# Designing an antibody against PRTRC system protein C

The target was PRTRC system protein C from Deinococcus, possibly one domain of it: MITITTMPRTFRFKGQDLPDPNPSLTPKEVGKRYAHQFPELLSAEPLPPTVKNGVEVIEFKESFGTKG

The starting antibody Fv, numbered sequentially along each chain, was: VH: EVQLVQSGAEVKKPGSSVKVSCKASGYNFKIEYMHWVRQAPGQSLEWIGYIESEINDPDYNQKFKNRATLTVDNPTNTAYMELSSLRSEDTAFYYCVNEEYPDEYWGQGTLVTVSS VL: DIQLTQSPSTLSASVGDRVTITCRASESLRLGFRNYLTWFQQKPGKAPKLLMYAASRLASGVPSRFSGSGSGTEFTLTISSLQPDDFATYYCQQHGGDDPSFGQGTKVEVK

Predicted complex (target, then binder):
Amino acid sequence: MITITTMPRTFRFKGQDLPDPNPSLTPKEVGKRYAHQFPELLSAEPLPPTVKNGVEVIEFKESFGTKG
Amino acid sequence: EVQLVQSGAEVKKPGSSVKVSCKASGYNFKIEYMHWVRQAPGQSLEWIGYIESEINDPDYNQKFKNRATLTVDNPTNTAYMELSSLRSEDTAFYYCVNEEYPDEYWGQGTLVTVSS
Amino acid sequence: DIQLTQSPSTLSASVGDRVTITCRASESLRLGFRNYLTWFQQKPGKAPKLLMYAASRLASGVPSRFSGSGSGTEFTLTISSLQPDDFATYYCQQHGGDDPSFGQGTKVEVK
């Protein structure tokens, strides 16, 4: 076995595309990496992924009034 | 190019605190985030926490939440991990880690020995 | 916390052998279309080195004799033909729980 193909990922928040900063991170960890640009991501929840053109797409939704 | 250089080994008594430093160097490298991980001799690894320096909002492993303090001093480009109320089971190598795929930077490790 | 159990704990092997290490998780590590399981290699006196991520993706610079497989709760790391550089301890790590955690390790030592 040479390599196993895993779909590339991309992230979205408020209509903006966010590149995958590290392919080993969970979506929640990715949100933390972007929190300096979007402080709302500290409390945001990743939505279930979808697939478009062989790319896993993960949208972040701001979570209001919770632990955050 | 990037190097993480940690403070030297420490011997501590139970109940005391230790503060391990991790100085980052490299052309134009600034600490933006840092993980801390420990490894007891002959044992597995254990994640302590993560800090993002700009927001100063550390995230801790629940096991360490009441004893660990992570900070970054931006002027000196140095991250710190402080662990209080030390016990013998805290004897371990402590590592700072900055991972930016495909690159992964680990400090050299700091042995903290807790003995009565 | 999600518990990771590796087997075997110690493995004796010779250069050229095929080596298989397993990692079993107490909860599924699959989130969407990806398994959040990472493998590290560690040699004595050295910091761990990233080997694989997403269960099956080789990290940069890792030789192709390493491969990973598995999904959900059971994962394997395989070395197709063991080399002298591969005698080390291997750890699996999960990111799927509230806090990351590691397996207890598998030491691959010379027979």

All structures and effects described here were predicted by computation and judged at the binding interface, not measured.

## The second loops of both chains

The first variant changed S to T at light-chain position 56, in CDR-L2, and was predicted to bind about the same as the starting design, which remained the baseline. S56 only grazed target I4 and T6, and threonine held no lasting contact. There was apparently little here to lose.

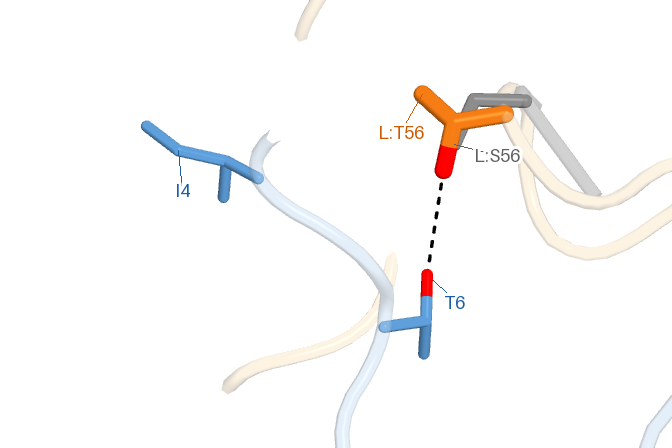
S to T at light-chain position 56 near target I4 and T6, with the old side chain gray, the new one orange and target residues blue. Only one of the repeated predictions is pictured each time, with dashes for its possible hydrogen bonds; the text counts only contacts that most of the models share.

When I to L at heavy-chain position 55, in CDR-H2, was modeled, the complex was essentially unaffected, and the baseline stayed. Isoleucine lay against target A35 and H36, whereas leucine reached A35 and L42. Light-chain L31 also lost touch with target T26. One set of nonpolar contacts seemed about as useful as another.

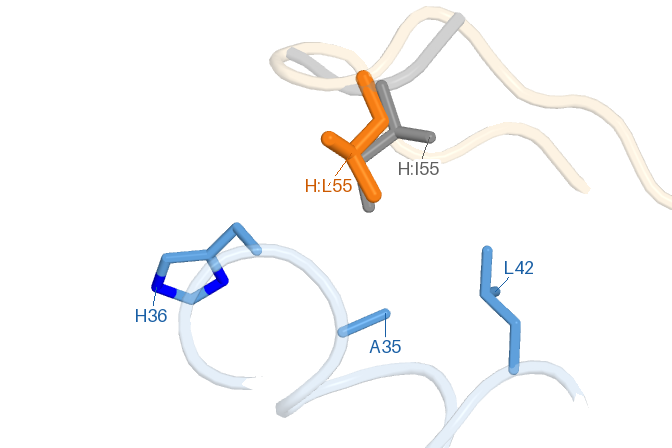
I to L at heavy-chain position 55, with target A35, H36 and L42.

## CDR-L1 and its surroundings

With F to L at light-chain position 33 and R to Q at light-chain position 34, binding was expected to weaken, and neither was kept. F33 had rested on target M7, P49, V51 and E56. R34 had formed a salt bridge with target E56 and hydrogen bonds to the backbone of M7 and P23. The variant could not be placed reliably on the target. Losing the aromatic surface, the positive charge or both could have been responsible.

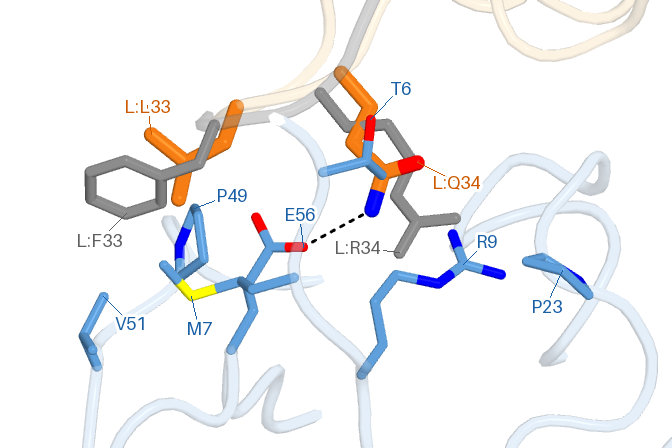
F to L at light-chain position 33 and R to Q at 34, with target T6, M7, R9, P23, P49, V51 and E56.

Modeled next was Y to V at light-chain position 36, which appeared to impair binding severely and was discarded. The tyrosine had covered target L25, T26 and P27 and hydrogen-bonded to R9. No dependable binding arrangement emerged with valine, whose short, branched side chain probably could not span that surface.

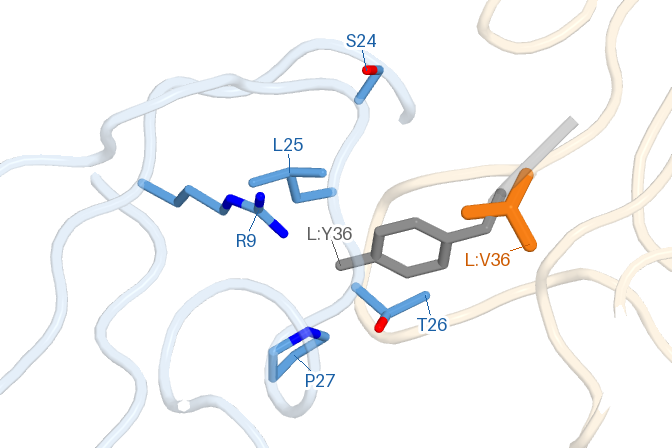
Y to V at light-chain position 36, with target R9 and S24 to P27.

Where T to S was made at light-chain position 38, predicted affinity was preserved, leaving the baseline unchanged. Threonine only brushed target S24, and serine made no consistent contact, so the missing methyl group seemed to matter little.

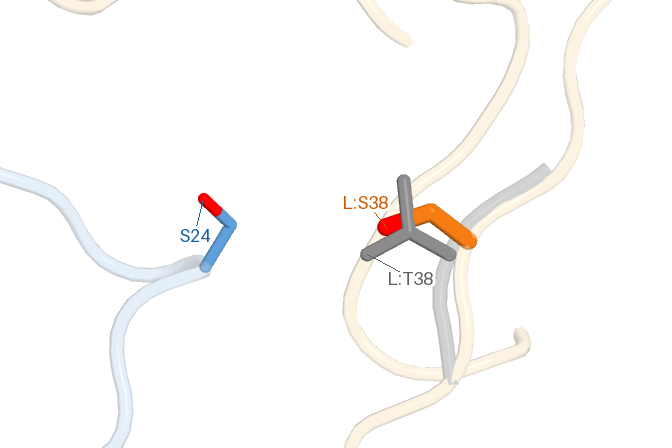
T to S at light-chain position 38, with target S24.

A variant combining Y to Q at heavy-chain position 50 with Y to H at light-chain position 36 was predicted to bind more weakly than the baseline and was dropped. Heavy-chain Y50 had been only marginally in touch with target K32 and R33, while light-chain Y36 covered L25 to P27. The variant's placement was uncertain. A smaller, more polar ring at 36 might have fitted poorly, but the substitution at 50 could also have contributed.

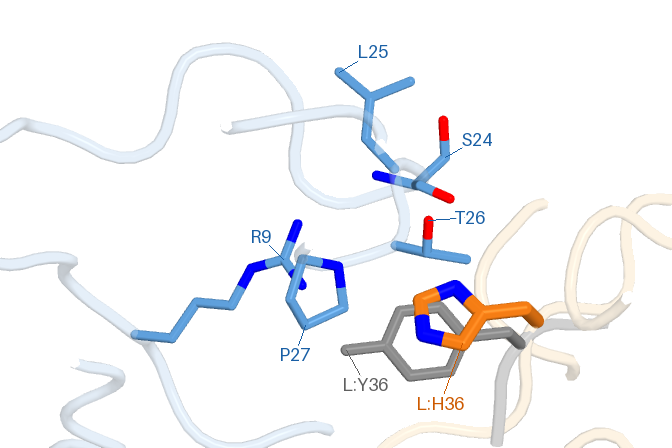
Y to H at light-chain position 36, with target R9 and S24 to P27.

When L to E at light-chain position 31 was modeled, the complex was stabilized, and this variant became the baseline. Leucine had touched target T26, and glutamate lay against P27 instead. Light-chain F33 lost a backbone hydrogen bond to target E56, and light-chain R34 lost contact with T6. No salt bridge appeared, so the contacts did not explain the gain. Perhaps a polar side chain suited this spot better than a hydrophobic one.

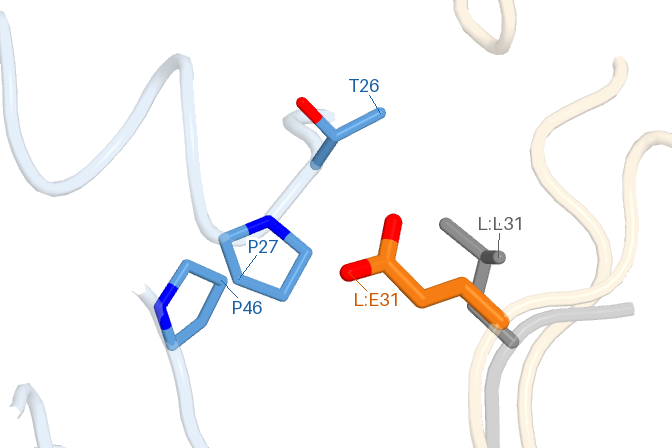
L to E at light-chain position 31, with target T26, P27 and P46.

## Polar contacts across the interface

With E to I at heavy-chain position 99, in CDR-H3, binding was expected to weaken greatly, and glutamate was retained. E99 had formed a salt bridge with target R33 and a hydrogen bond to N22. Isoleucine could provide neither, and the variant had no reliable placement. The arginine probably needed an oppositely charged partner once the antibody covered it.

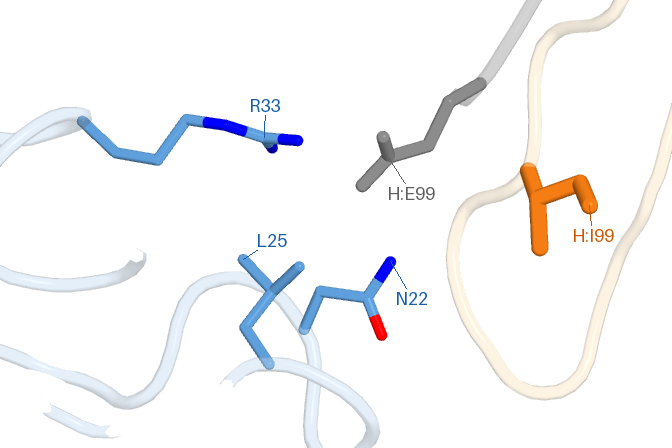
E to I at heavy-chain position 99, overlaid on the earlier design's pose, with target N22, L25 and R33.

The next model combined R to N at light-chain position 57 with H to N at light-chain position 95. It appeared to enhance binding, and both substitutions entered the baseline. In CDR-L2, R57 had simply leaned on target T6, whereas N57 hydrogen-bonded to it, as a short amide is well suited to do. In CDR-L3, H95 had hydrogen-bonded to target E29, whereas N95 only skimmed S24 and T26. The new bond to T6 was a plausible benefit, but neither substitution was tested alone.

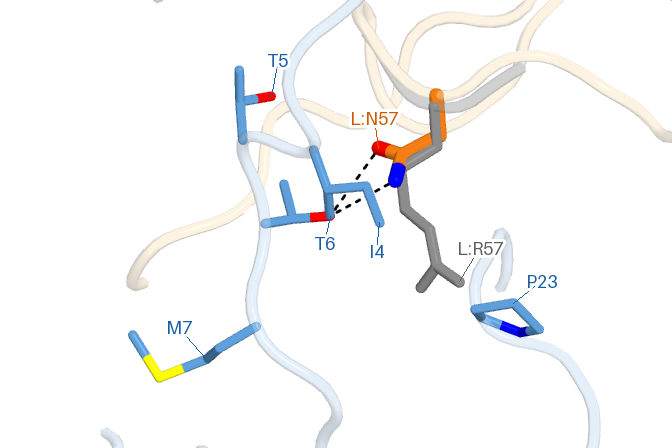
R to N at light-chain position 57, with target I4 to M7 and P23.

Where R to W was made at light-chain position 34, predicted affinity fell sharply, so arginine stayed. Tryptophan lay against target T6, M7, R9 and P23 and hydrogen-bonded to E56 and the M7 backbone. However, the salt bridge to E56 and the bond to the P23 backbone were gone. Elsewhere, light-chain F33 and N95 gained hydrogen bonds, but F33 left target P49 and light-chain N57 lost its bond to T6. Arginine's charge and reach seemed worth more than a large ring, even though it sat near the positively charged target R9.

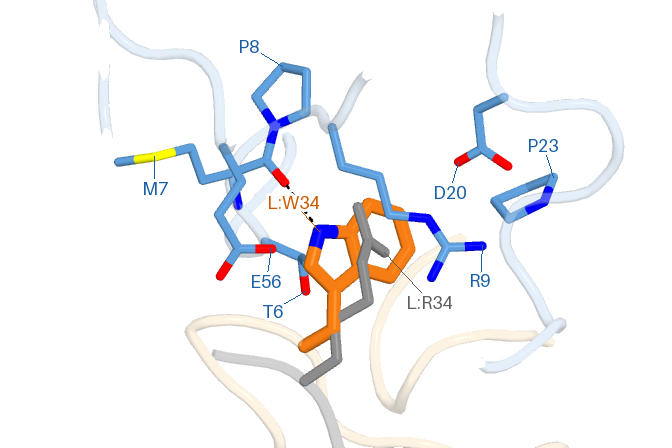
R to W at light-chain position 34, with target T6 to R9, D20, P23 and E56.

## CDR-H1 and CDR-H3

The variant with Y to F at heavy-chain position 33, in CDR-H1, was predicted to bind more weakly than the baseline and was not kept. Both rings lay against target R33. Light-chain Y36 lost contact with target S24, while several contacts formed elsewhere, so these changes offered no clear explanation. The hydroxyl might have mattered, since it had hydrogen-bonded to target R33 in the starting design, although that bond was absent from this baseline.

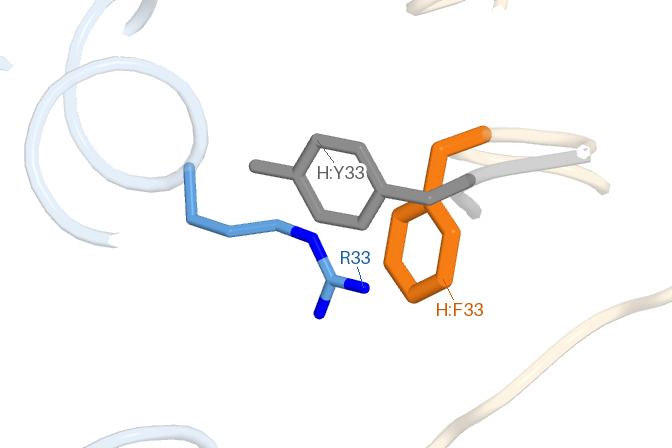
Y to F at heavy-chain position 33, with the old binder overlaid on the new pose and target R33 shown.

When P to V at heavy-chain position 102, in CDR-H3, was modeled, the complex was stabilized, and valine was carried forward. Proline had made no lasting contact, whereas valine settled against target P23. Neighboring heavy-chain Y101 also gained contact with target P21 and a backbone hydrogen bond to N22. Removing proline's backbone constraint may have let the loop fit this stretch more closely, while valine supplied a nonpolar partner for the target's proline ring.

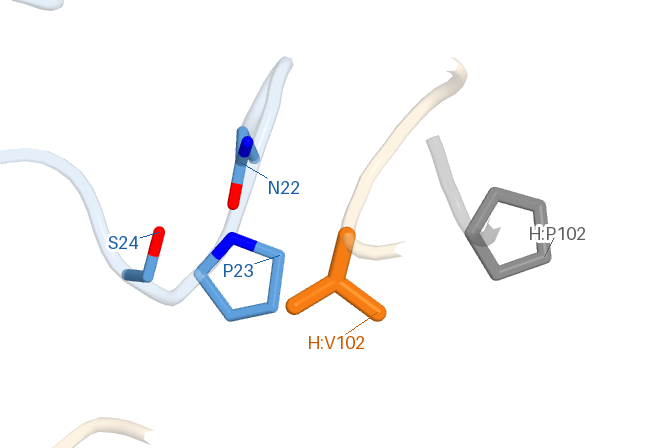
P to V at heavy-chain position 102, with target N22, P23 and S24.

## Around the target's loops and H36

With Y to F at light-chain position 36, binding was expected to persist unchanged, and the baseline kept tyrosine. Phenylalanine lost the hydrogen bond to target R9 but still covered S24 to P27. Together with the valine variant, this suggested that the ring mattered much more than its hydroxyl.

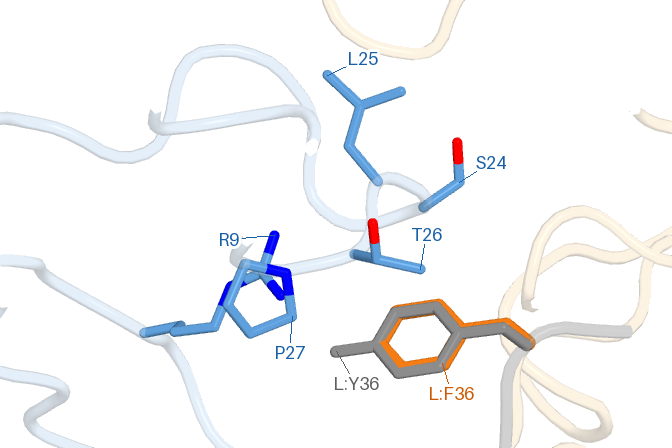
Y to F at light-chain position 36, with target R9 and S24 to P27.

Modeling I to A at heavy-chain position 55 appeared to leave binding unaffected, so the baseline stood. Isoleucine rested on target H36, which alanine scarcely reached. Since both leucine and alanine were tolerated, this contact probably contributed little.

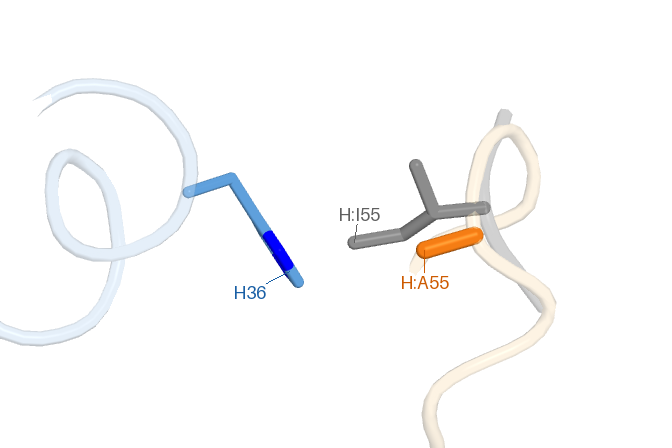
I to A at heavy-chain position 55, with target H36.

Where S to M was made at light-chain position 56, predicted affinity held steady, and serine stayed. The longer methionine reached target T5, replacing faint contacts with I4 and T6, while heavy-chain Y50 stopped resting against target E29. As with threonine, changing this side chain brought no evident advantage.

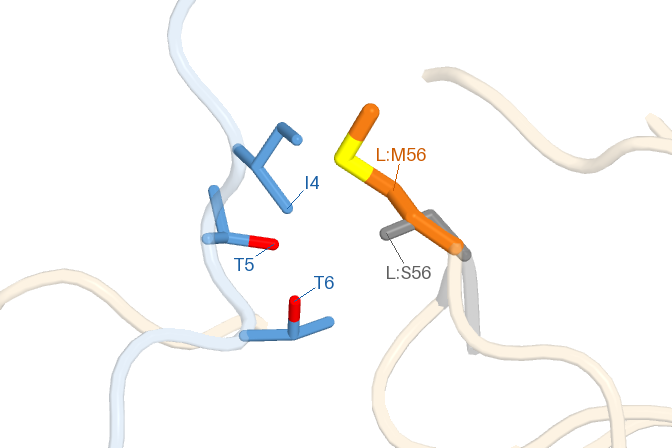
S to M at light-chain position 56, with target I4, T5 and T6.

A variant with E to M at light-chain position 31 and N back to H at light-chain position 95 was predicted to bind more weakly than the baseline, and neither was adopted. Methionine only grazed target P27, on which glutamate had rested, and E56. H95 regained its hydrogen bond to target E29, but heavy-chain Y50 lost its own bond and close contact with that residue. Heavy-chain D59 also no longer sat near the like charge of E29. A hydrophobic residue at 31 or competition for E29 might have been costly, but the two could not be separated.

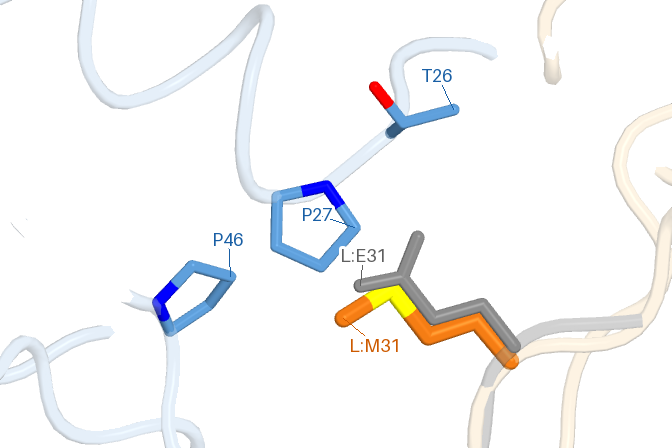
E to M at light-chain position 31, with target T26, P27 and P46.

When E to Q at light-chain position 31 was modeled, the complex was about as stable as before, and glutamate remained. Glutamine touched target T26 and P27 only lightly. Neither the negative charge nor close contact with P27 therefore seemed essential, which fitted a general preference for polarity here.

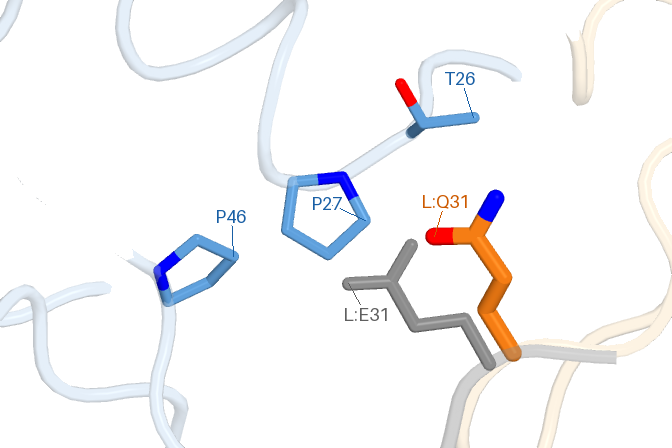
E to Q at light-chain position 31, with target T26, P27 and P46.

With Y to S at light-chain position 53, a framework residue, binding was expected to weaken greatly, and tyrosine was kept. Its ring had lain against target P23 and S24, whereas serine hardly reached S24. Heavy-chain Y101 also lost its backbone hydrogen bond to target N22, and heavy-chain Y50 stopped resting on E29. The ring probably helped seat the target loop for both chains.

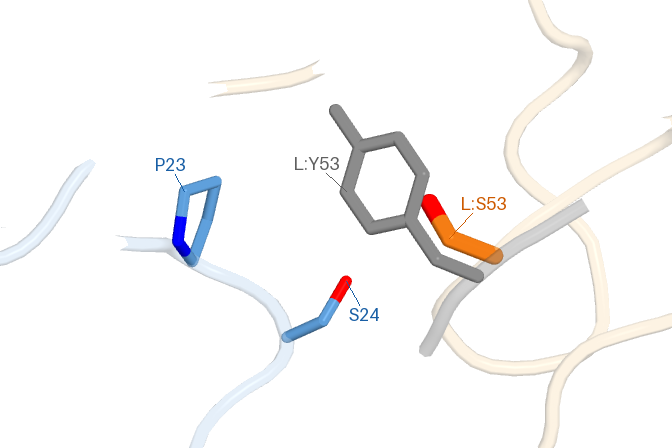
Y to S at light-chain position 53, with target P23 and S24.

## What the target wants from a binder

The best design carried L to E at light-chain position 31, R to N at light-chain position 57, H to N at light-chain position 95 and P to V at heavy-chain position 102. It was predicted to bind far better than the starting design, with moderate confidence in the modeled interface.

Its sequence was: VH: EVQLVQSGAEVKKPGSSVKVSCKASGYNFKIEYMHWVRQAPGQSLEWIGYIESEINDPDYNQKFKNRATLTVDNPTNTAYMELSSLRSEDTAFYYCVNEEYVDEYWGQGTLVTVSS VL: DIQLTQSPSTLSASVGDRVTITCRASESLREGFRNYLTWFQQKPGKAPKLLMYAASNLASGVPSRFSGSGSGTEFTLTISSLQPDDFATYYCQQNGGDDPSFGQGTKVEVK

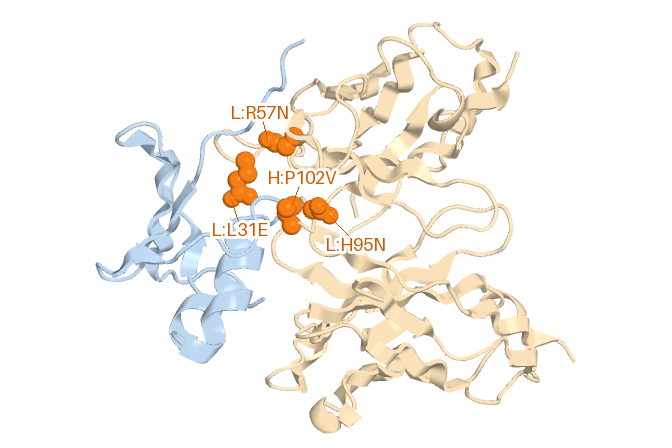
The final complex, with the target pale blue, the binder pale orange and side chains that differ from the start as orange spheres.

The predictions favored covering the target's P21 to P27 loop with rings and nonpolar side chains: tyrosine or phenylalanine at light-chain 36, tyrosine at light-chain 53, and valine at heavy-chain 102 beside Y101. They also favored complementary charges, with heavy-chain E99 facing target R33 and light-chain R34 facing target E56. Tyrosine was preferred to phenylalanine at heavy-chain 33.

Polar glutamate or glutamine suited light-chain 31, and asparagines at light-chain 57 and 95 were favored as a pair. Heavy-chain 55 and light-chain 38 and 56 tolerated the substitutions tried. The final model also held salt bridges from heavy-chain D59 to target K32 and light-chain D98 to target K28, but their importance went untested.

Above all, the predictions argued against replacing the rings at light-chain 36 and 53 with small side chains, or trading the charges at heavy-chain 99 and light-chain 34 for hydrophobic bulk.